How does a binder grip a patch where greasy side chains sit right beside charged ones? That is the problem posed by this site on a DUF2528 domain-containing protein from Gammaproteobacteria. A phenylalanine, a tryptophan and a methionine run from a helix into a loop, with several carboxylates and an arginine nearby. A partner has to cover the nonpolar surface without stripping water from polar groups and offering them nothing in return.

The target sequence: MSDSTATENAIKRYIVKDTWKDFEVTLEVDHSILTEERATMINEFWMDHDDRLDQENGNVVRAVIRLAGTSLINTFLDGGASFSDTSTGDYVSSSFHDEEGWGGTIAGSAYGWCGIRVIAADVEQPSFDDVALVEVAL

The starting design, a 73-residue minibinder: QSIIDRMNARELARFFHNNVHLLFVNEAGVYLRRLEELGVSVEEFRRLLAERFGERAGEKFMKAVEHYRKVLQ

Here is the predicted structure of the unmutated complex.
């Protein structure tokens, strides 16, 4: 017997955070969509899948969620990103879904084929104000 | 126009090492084509990666090539 409460409990939130810098992305995952089978398909589309799986102690779903956050942070480094509003999040999610390897958008779904939705990001790009010029000896 | 088309072997090695988790399996073909253009064998590139970034870096490239060849079947 299916239980709608069990389906609702499939939604979980994650922060993927850069260990060294203050870059982070908040993801919401529908685990009824991002199954172990789908996560395996995604993980094996990208190079070095066995290393990612090993780092997450055999949990391919976690490996894929971490990879999604990694991909998003790298995308945001080009221009920076700072948002937590739904409108920006849905736009970013749609753009992410359409990147190769993530399965594409699905009409009426915020999670796409991969089951991953972007809720918020804080990836700061340095500006002229953030750097200093230092002369060094030859 | 891929940024890879402008890289020499050393630049390519660093780019691969830094980005391996964000490369499609099929992108190994782009690497193989660029190495051919540079006159660098797969073994030479593995050795370059190993010498600069450790044996594991060279192994990751060989696994990527092996995986790529299997996917092409």
């Amino acid at each position: 017997m299916s239980d709608s409460t069990a389906t609702e409990n499939a939604i979980k939130r994650y922060i993927v955070k850069d260990t060294w810098k203050d870059f982070e992305v908040t993801l919401e995952v529908d685990h009824s969509i991002l199954t172990e089978e789908r996560a395996t398909m995604i993980n094996e589309f990208w190079m070095d899948h066995d290393d990612r799986l090993d780092q997450e102690n055999g949990n391919v779903v976690r490996a894929v969620i971490r990879l999604a956050g990694t991909s998003l942070i790298n995308t945001f480094l080009d221009g920076g990103a700072s948002f937590s509003d739904t409108s920006t999040g849905d736009y970013v999610s749609s753009s992410f879904h359409d990147e190769e390897g993530w399965g594409g958008t699905i009409a009426g779904s915020a999670y796409g084929w991969c089951g991953i939705r972007v809720i918020a990001a804080d990836v700061e790009q340095p500006s002229f104000d953030d750097v200093a010029l230092v002369e060094v000896a030859l | 126009q891929s940024i890879i088309d402008r890289m020499n072997a050393r630049e390519l090695a660093r780019f691969f090492h830094n980005n391996v988790h964000l490369l499609f399996v099929n992108e190994a073909g782009v690497y193989l084509r660029r190495l051919e253009e540079l006159g660098v064998s797969v073994e030479e590139f593995r050795r370059l990666l190993a010498e600069r970034f450790g044996e594991r870096a060279g192994e990751k490239f060989m696994k990527a090539v092996e995986h790529y060849r299997k996917v092409l079947q």

All structures and binding effects described here were computed, and none was measured.

In the starting model, the binder's loop from Val20 to Phe24 lay across the site. Binder Leu23 and Val25 made backbone-to-backbone hydrogen bonds with target Met47 and Phe45, respectively, while Arg56, Lys60 and Lys63 on binder helix 4 formed salt bridges with target aspartates. Each mutant was compared with the baseline, meaning the best design up to that point, and every swap was in the binder.

## Mutant 1: L23Y and E27M

Loop residue Leu23 rested against target Met47 as well as bonding to its backbone, while Glu27 in helix 2 only grazed that methionine. The double mutant ranked far worse than the start. It could not be placed reliably on the target, so there were no contacts to interpret, and the blame could not be divided between the swaps.

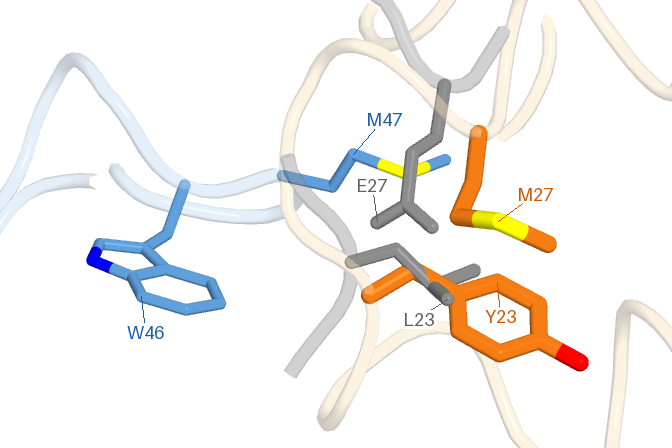
L23Y and E27M near target Trp46 and Met47, with old side chains in gray, new ones in orange and target residues in blue. Dashes in these pictures mark polar contacts in a single prediction; the description keeps to bonds found in a majority of the models.

## Mutant 2: A64G

Ala64, in helix 4, also sat against target Met47. Removing its methyl group was computed to be unfavorable. Glycine kept no lasting contact with the target, which suggests that even this small piece of packing was useful, although glycine's poor helix propensity could also have contributed.

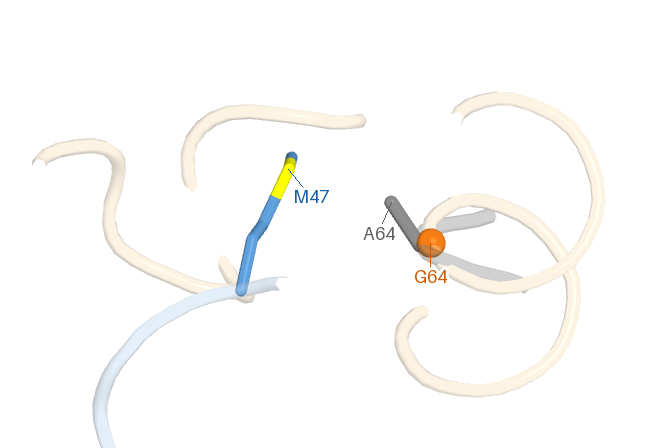
A64G beside target Met47.

## Mutant 3: F24P

Phe24, the last loop residue before helix 2, touched target Phe45, Trp46 and Glu100. The proline mutant outperformed the start by a wide margin in silico and became the baseline.

Pro24 kept both aromatic neighbors but no longer reached Glu100. Elsewhere, binder His21 lost its hydrogen bond to target Asp51, and binder Leu22 lost contact with target Thr70, so a better design need not have more contacts. Proline restricts the backbone and sits well against aromatic rings. It may have held the loop in a suitable shape while taking a hydrophobic group away from a carboxylate.

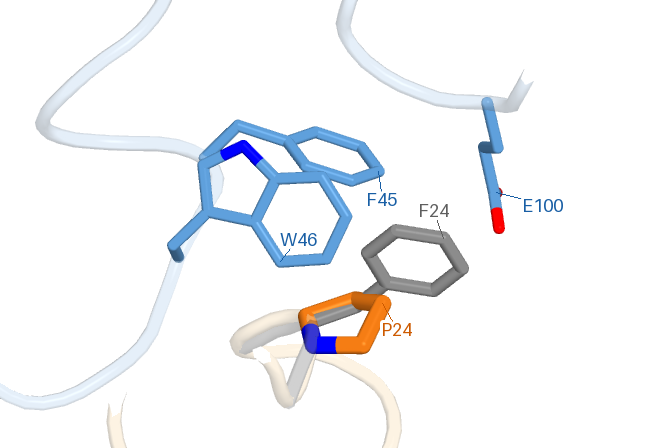
F24P with target Phe45, Trp46 and Glu100.

## Mutant 4: L22F

In the new baseline, loop residue Leu22 lay against Leu67, Ser71 and Asn74 on a target helix. With phenylalanine there, the modelled interaction got weaker. The ring kept Leu67 and Ser71 but traded Asn74 for Thr70. A flat, rigid side chain probably fitted this partly polar surface less well than branched leucine.

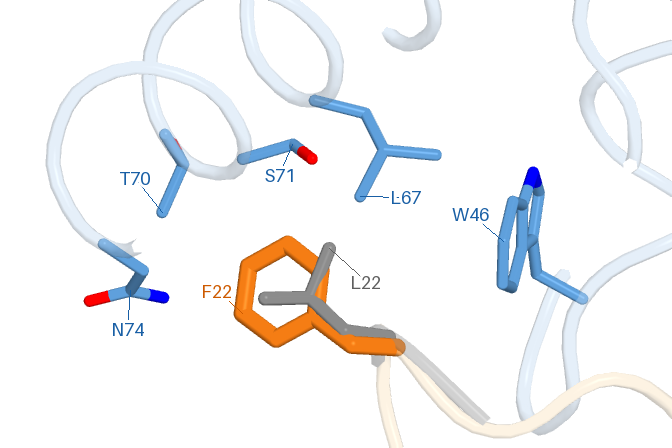
L22F with target Trp46, Leu67, Thr70, Ser71 and Asn74.

## Mutant 5: H21Y

His21, in the loop, nestled among target Asp48, Asp51 and Arg52 and hydrogen-bonded to the arginine. Tyrosine underperformed badly in silico. It made a backbone hydrogen bond to target Arg52 but lost the packing against all three charged residues, while binder Val25 gained contact with target Trp46. The larger ring probably could not occupy the polar niche that held the imidazole.

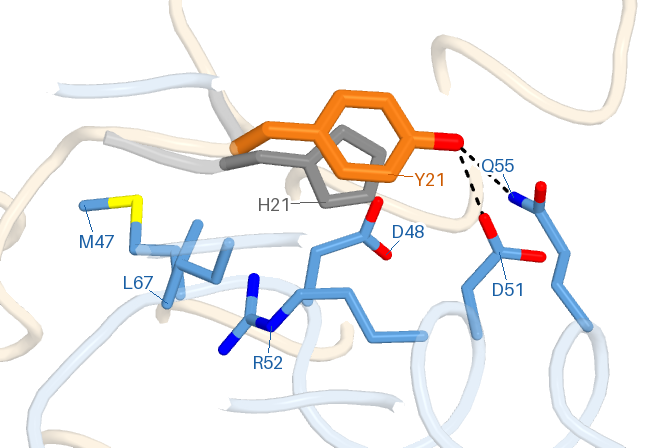
H21Y among target residues including Asp48, Asp51 and Arg52.

## Mutant 6: H21K and L23W

These swaps replaced both the histidine in that charged niche and the leucine on target Met47. Together they were computed to be highly unfavorable, and no trustworthy bound arrangement emerged. Lysine might seem a natural partner for aspartates, but the niche also holds an arginine, and tryptophan needs much more room than leucine. Either swap could have been responsible.

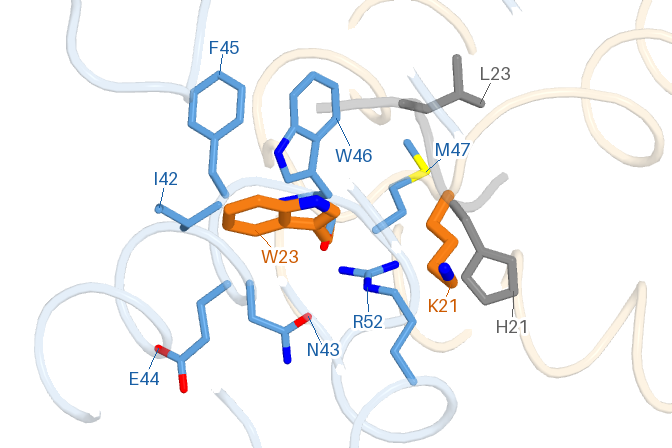
H21K and L23W laid onto the earlier design's pose, with target residues including Phe45, Trp46, Met47 and Arg52.

## Mutant 7: H21F

Here a wholly nonpolar ring replaced His21, the neighbor of target Asp48, Asp51 and Arg52. The mutant ranked far below the baseline. Like tyrosine, Phe21 made a backbone hydrogen bond to target Arg52 without the original packing, and it leaned on target Thr70 instead. Tyrosine's hydroxyl was therefore unlikely to have been the main problem, and histidine's compact, polar ring seemed to matter more than aromaticity itself.

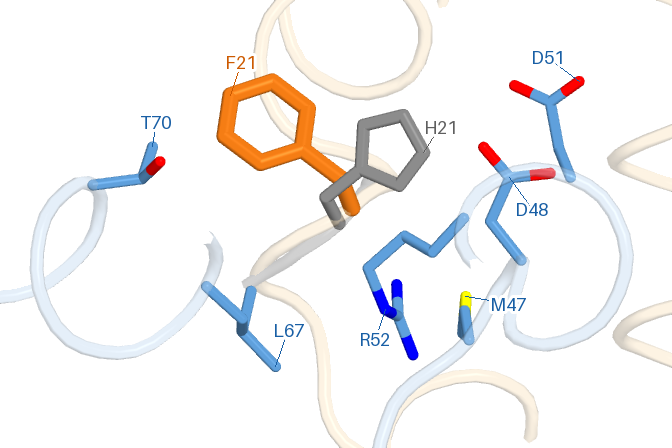
H21F with target residues including Asp48, Asp51, Arg52 and Thr70.

## Mutant 8: P24L

Pro24 sat against target Phe45 and Trp46. Swapping it for leucine weakened the modelled interaction, so proline stayed. Leu24 touched both aromatics and reached target Glu100, as phenylalanine had. Binder His21 also gained a hydrogen bond to target Asp48, and binder Leu22 and Val25 picked up target Thr70 and Phe45, respectively. That these additions did not compensate fits a benefit from proline's rigidity, from keeping clear of Glu100, or both.

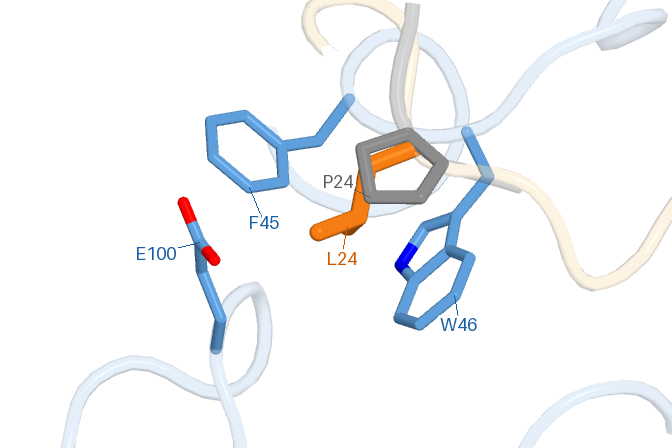
P24L with target Phe45, Trp46 and Glu100.

## Mutant 9: L23Y

This time Leu23, with its packing and backbone hydrogen bond to target Met47, was changed alone. The swap was computed to be strongly unfavorable. Tyr23 retained both interactions, and binder His21 gained a hydrogen bond to target Asp48, so the contacts did not explain the drop. A poor fit for aromatic bulk here would be consistent with mutants 1 and 6 as well.

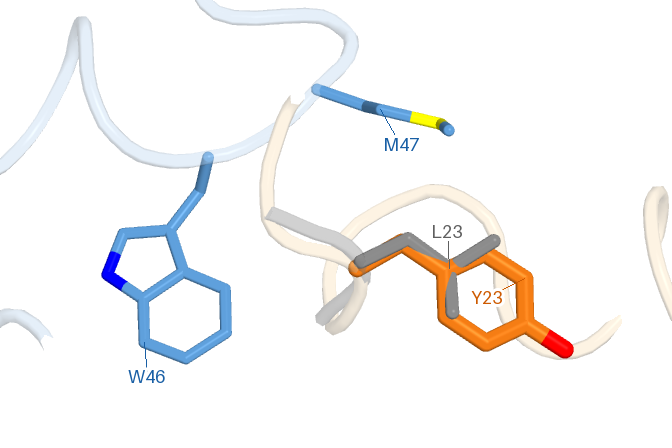
L23Y beside target Trp46 and Met47.

## Mutant 10: V20M and V25I

Loop residue Val20 touched target Met47, and Val25, at the start of helix 2, shared a backbone hydrogen bond with target Phe45. The mutant with both enlarged ranked worse. Met20 lay against target Asp48 instead of Met47, while Ile25 kept the backbone bond and reached Met47. Binder His21 gained a hydrogen bond to target Asp48 but lost its packing on Asp51. The extra bulk may have nudged the loop out of position, though neither swap was tested alone.

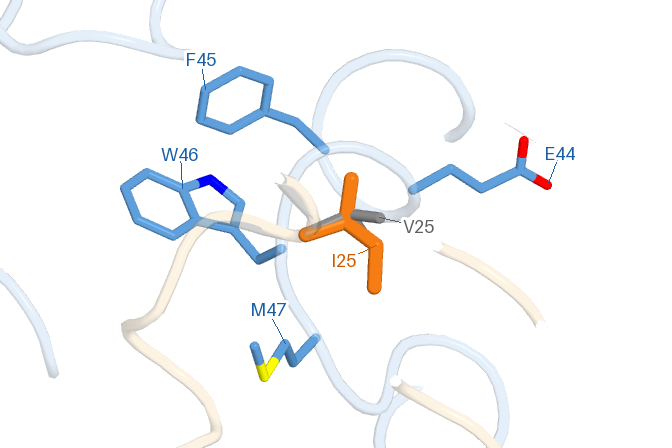
V25I with target Glu44, Phe45, Trp46 and Met47.

## Mutant 11: Y31I

Tyr31, in helix 2, had no persistent contact with the target. Isoleucine outperformed it in silico and was carried forward alongside Pro24. Ile31 only brushed target Met47, which hardly accounts for the gain. It may have improved the binder's own packing just behind the interface.

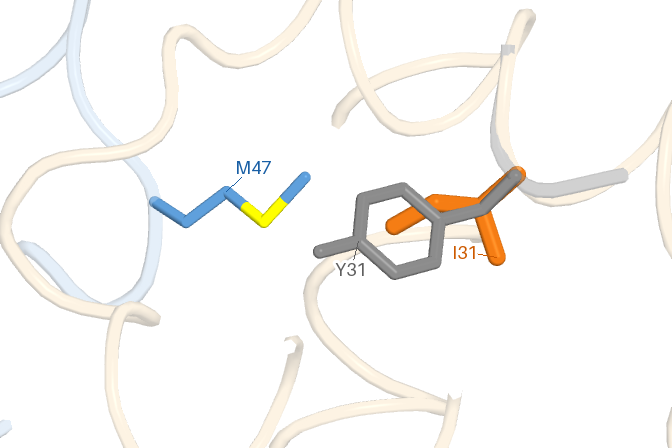
Y31I near target Met47.

## Mutant 12: R14E and R52E

Neither Arg14 in helix 1 nor the binder's own Arg52 in helix 3 made steady contact with the target. Reversing both charges was computed to be favorable, and the pair joined the baseline.

The glutamates did not engage the target either, and the only new contact was between binder Val20 and target Asp48. Attraction to the site is an unlikely reason, since the site is mostly acidic. A better charge balance within the binder is possible, but the contacts left the cause, and each swap's share, unresolved.

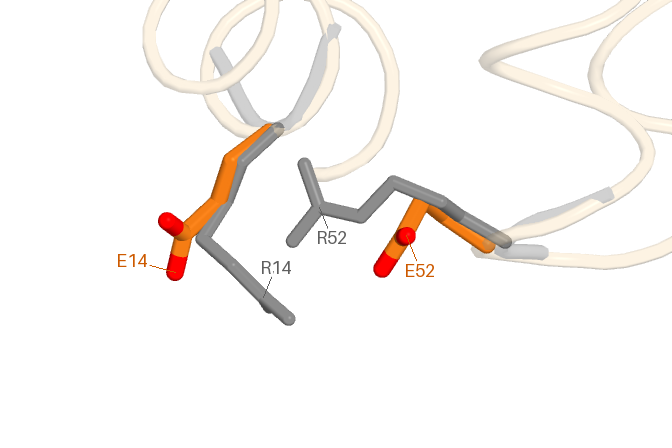
R14E and R52E on the binder, with no target residue close enough to be drawn.

## Mutant 13: L22R and P24F

Leu22 now rested on target Thr70, Ser71 and Asn74, and Pro24 on target Phe45 and Trp46. With both replaced, the modelled interaction got much weaker. Arg22 merely skimmed target Trp46 and Asn74, while Phe24 again added Glu100 to its aromatic neighbors. Binder Phe16 came off target Met47, and binder His21 off target Asp48 and Asp51, although binder His67 gained a hydrogen bond to the backbone of target Glu44 and contact with His49. Undoing the proline probably explained some of the loss, leaving the arginine's own cost uncertain.

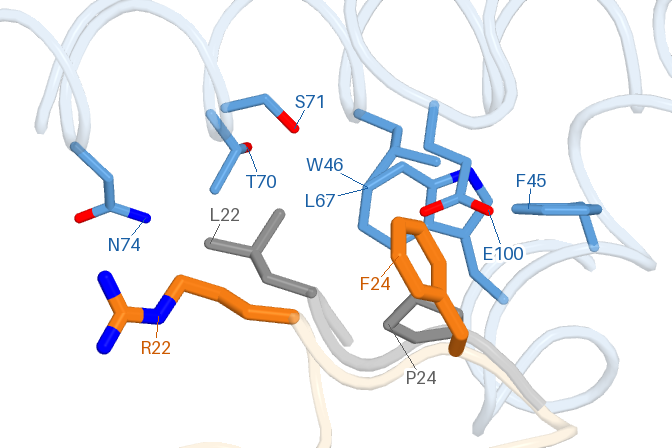
L22R and P24F with target residues including Phe45, Trp46, Asn74 and Glu100.

## Mutant 14: H67L

His67, in helix 4, lay against target Glu44. The leucine mutant ranked about level with the baseline and was not kept. Leu67 made only glancing contact with target His49, and binder Leu22 and Val25 lost target Thr70 and Trp46, respectively. The histidine's contact apparently contributed little.

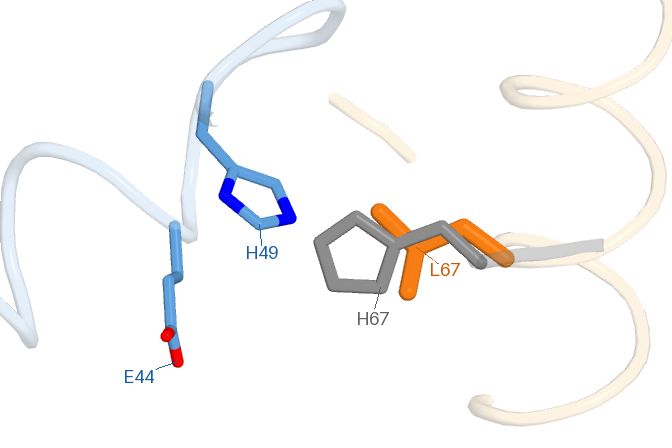
H67L with target Glu44 and His49.

## Mutant 15: H21P and V65I

His21 still occupied the niche formed by target Asp48, Asp51 and Arg52, whereas Val65 in helix 4 had no regular partner on the target. The pair underperformed in silico. Pro21 made just a backbone hydrogen bond to target Arg52, and Ile65 stayed out of contact. Binder Val20 lost target Asp48, while binder His67 gained the same contacts as in mutant 13. Losing the imidazole was the likelier cause, given the other swaps at position 21, but it was not isolated here.

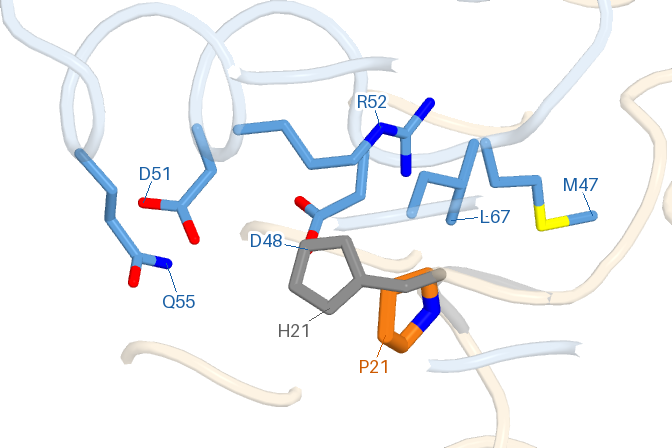
H21P among target residues including Asp48, Asp51 and Arg52.

## Mutant 16: L22M and L23M

Leu22 covered target Thr70, Ser71 and Asn74, and Leu23 engaged target Met47 through packing and its backbone bond. Changing both to methionine was computed to be very unfavorable. Each kept its predecessor's contacts, and binder His21 gained a backbone hydrogen bond to target Arg52. However, His21 lost its packing on target Asp48 and Asp51, and binder Phe16 lost target Met47. The longer, more flexible side chains may together have changed how the loop seated.

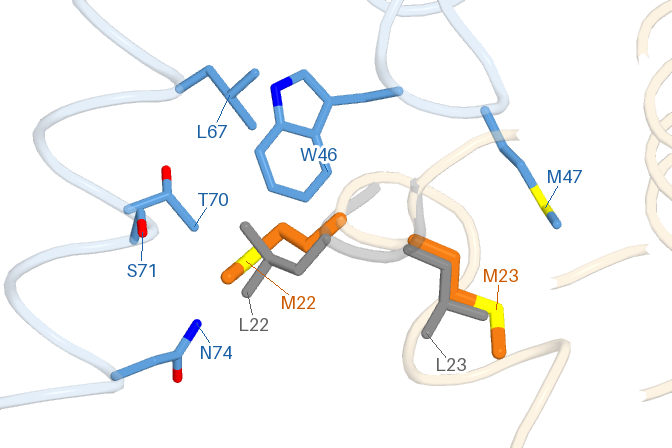
L22M and L23M with target residues including Met47, Thr70, Ser71 and Asn74.

## The overall picture

The best design was mutant 12, carrying F24P, Y31I, R14E and R52E. It ranked far better than the start, and its interface was predicted with confidence.

Its sequence: QSIIDRMNARELAEFFHNNVHLLPVNEAGVILRRLEELGVSVEEFRRLLAEEFGERAGEKFMKAVEHYRKVLQ

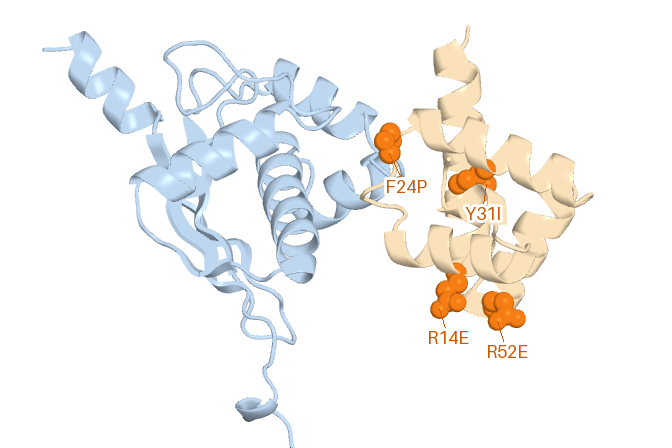
The whole final complex, with the target in pale blue, the binder in pale orange and side chains that differ from the start as orange spheres.

The predictions favor a binder whose backbone at positions 23 and 25 hydrogen-bonds to that of target Met47 and Phe45, with Phe16, Val20, Leu23 and Ala64 gathered around the methionine. In the binder loop, they favor compact, polar histidine at 21 for the target's Asp48, Asp51 and Arg52, branched leucines at 22 and 23, and proline at 24 against target Phe45 and Trp46. Binder Arg56 and Lys60 supplied salt bridges to the target aspartates, though neither was varied. Outside the main contact area, the predictions prefer isoleucine at 31 and the glutamate pair at 14 and 52, for reasons that remained unclear.

They argue against larger aromatics at binder positions 21 to 23, bulky hydrophobic residues at 24, glycine at 64, enlarging Val20 and Val25 together, and exchanging both loop leucines for methionine. At this site, the models appear to reward a closely fitting loop more than extra bulk or extra contacts.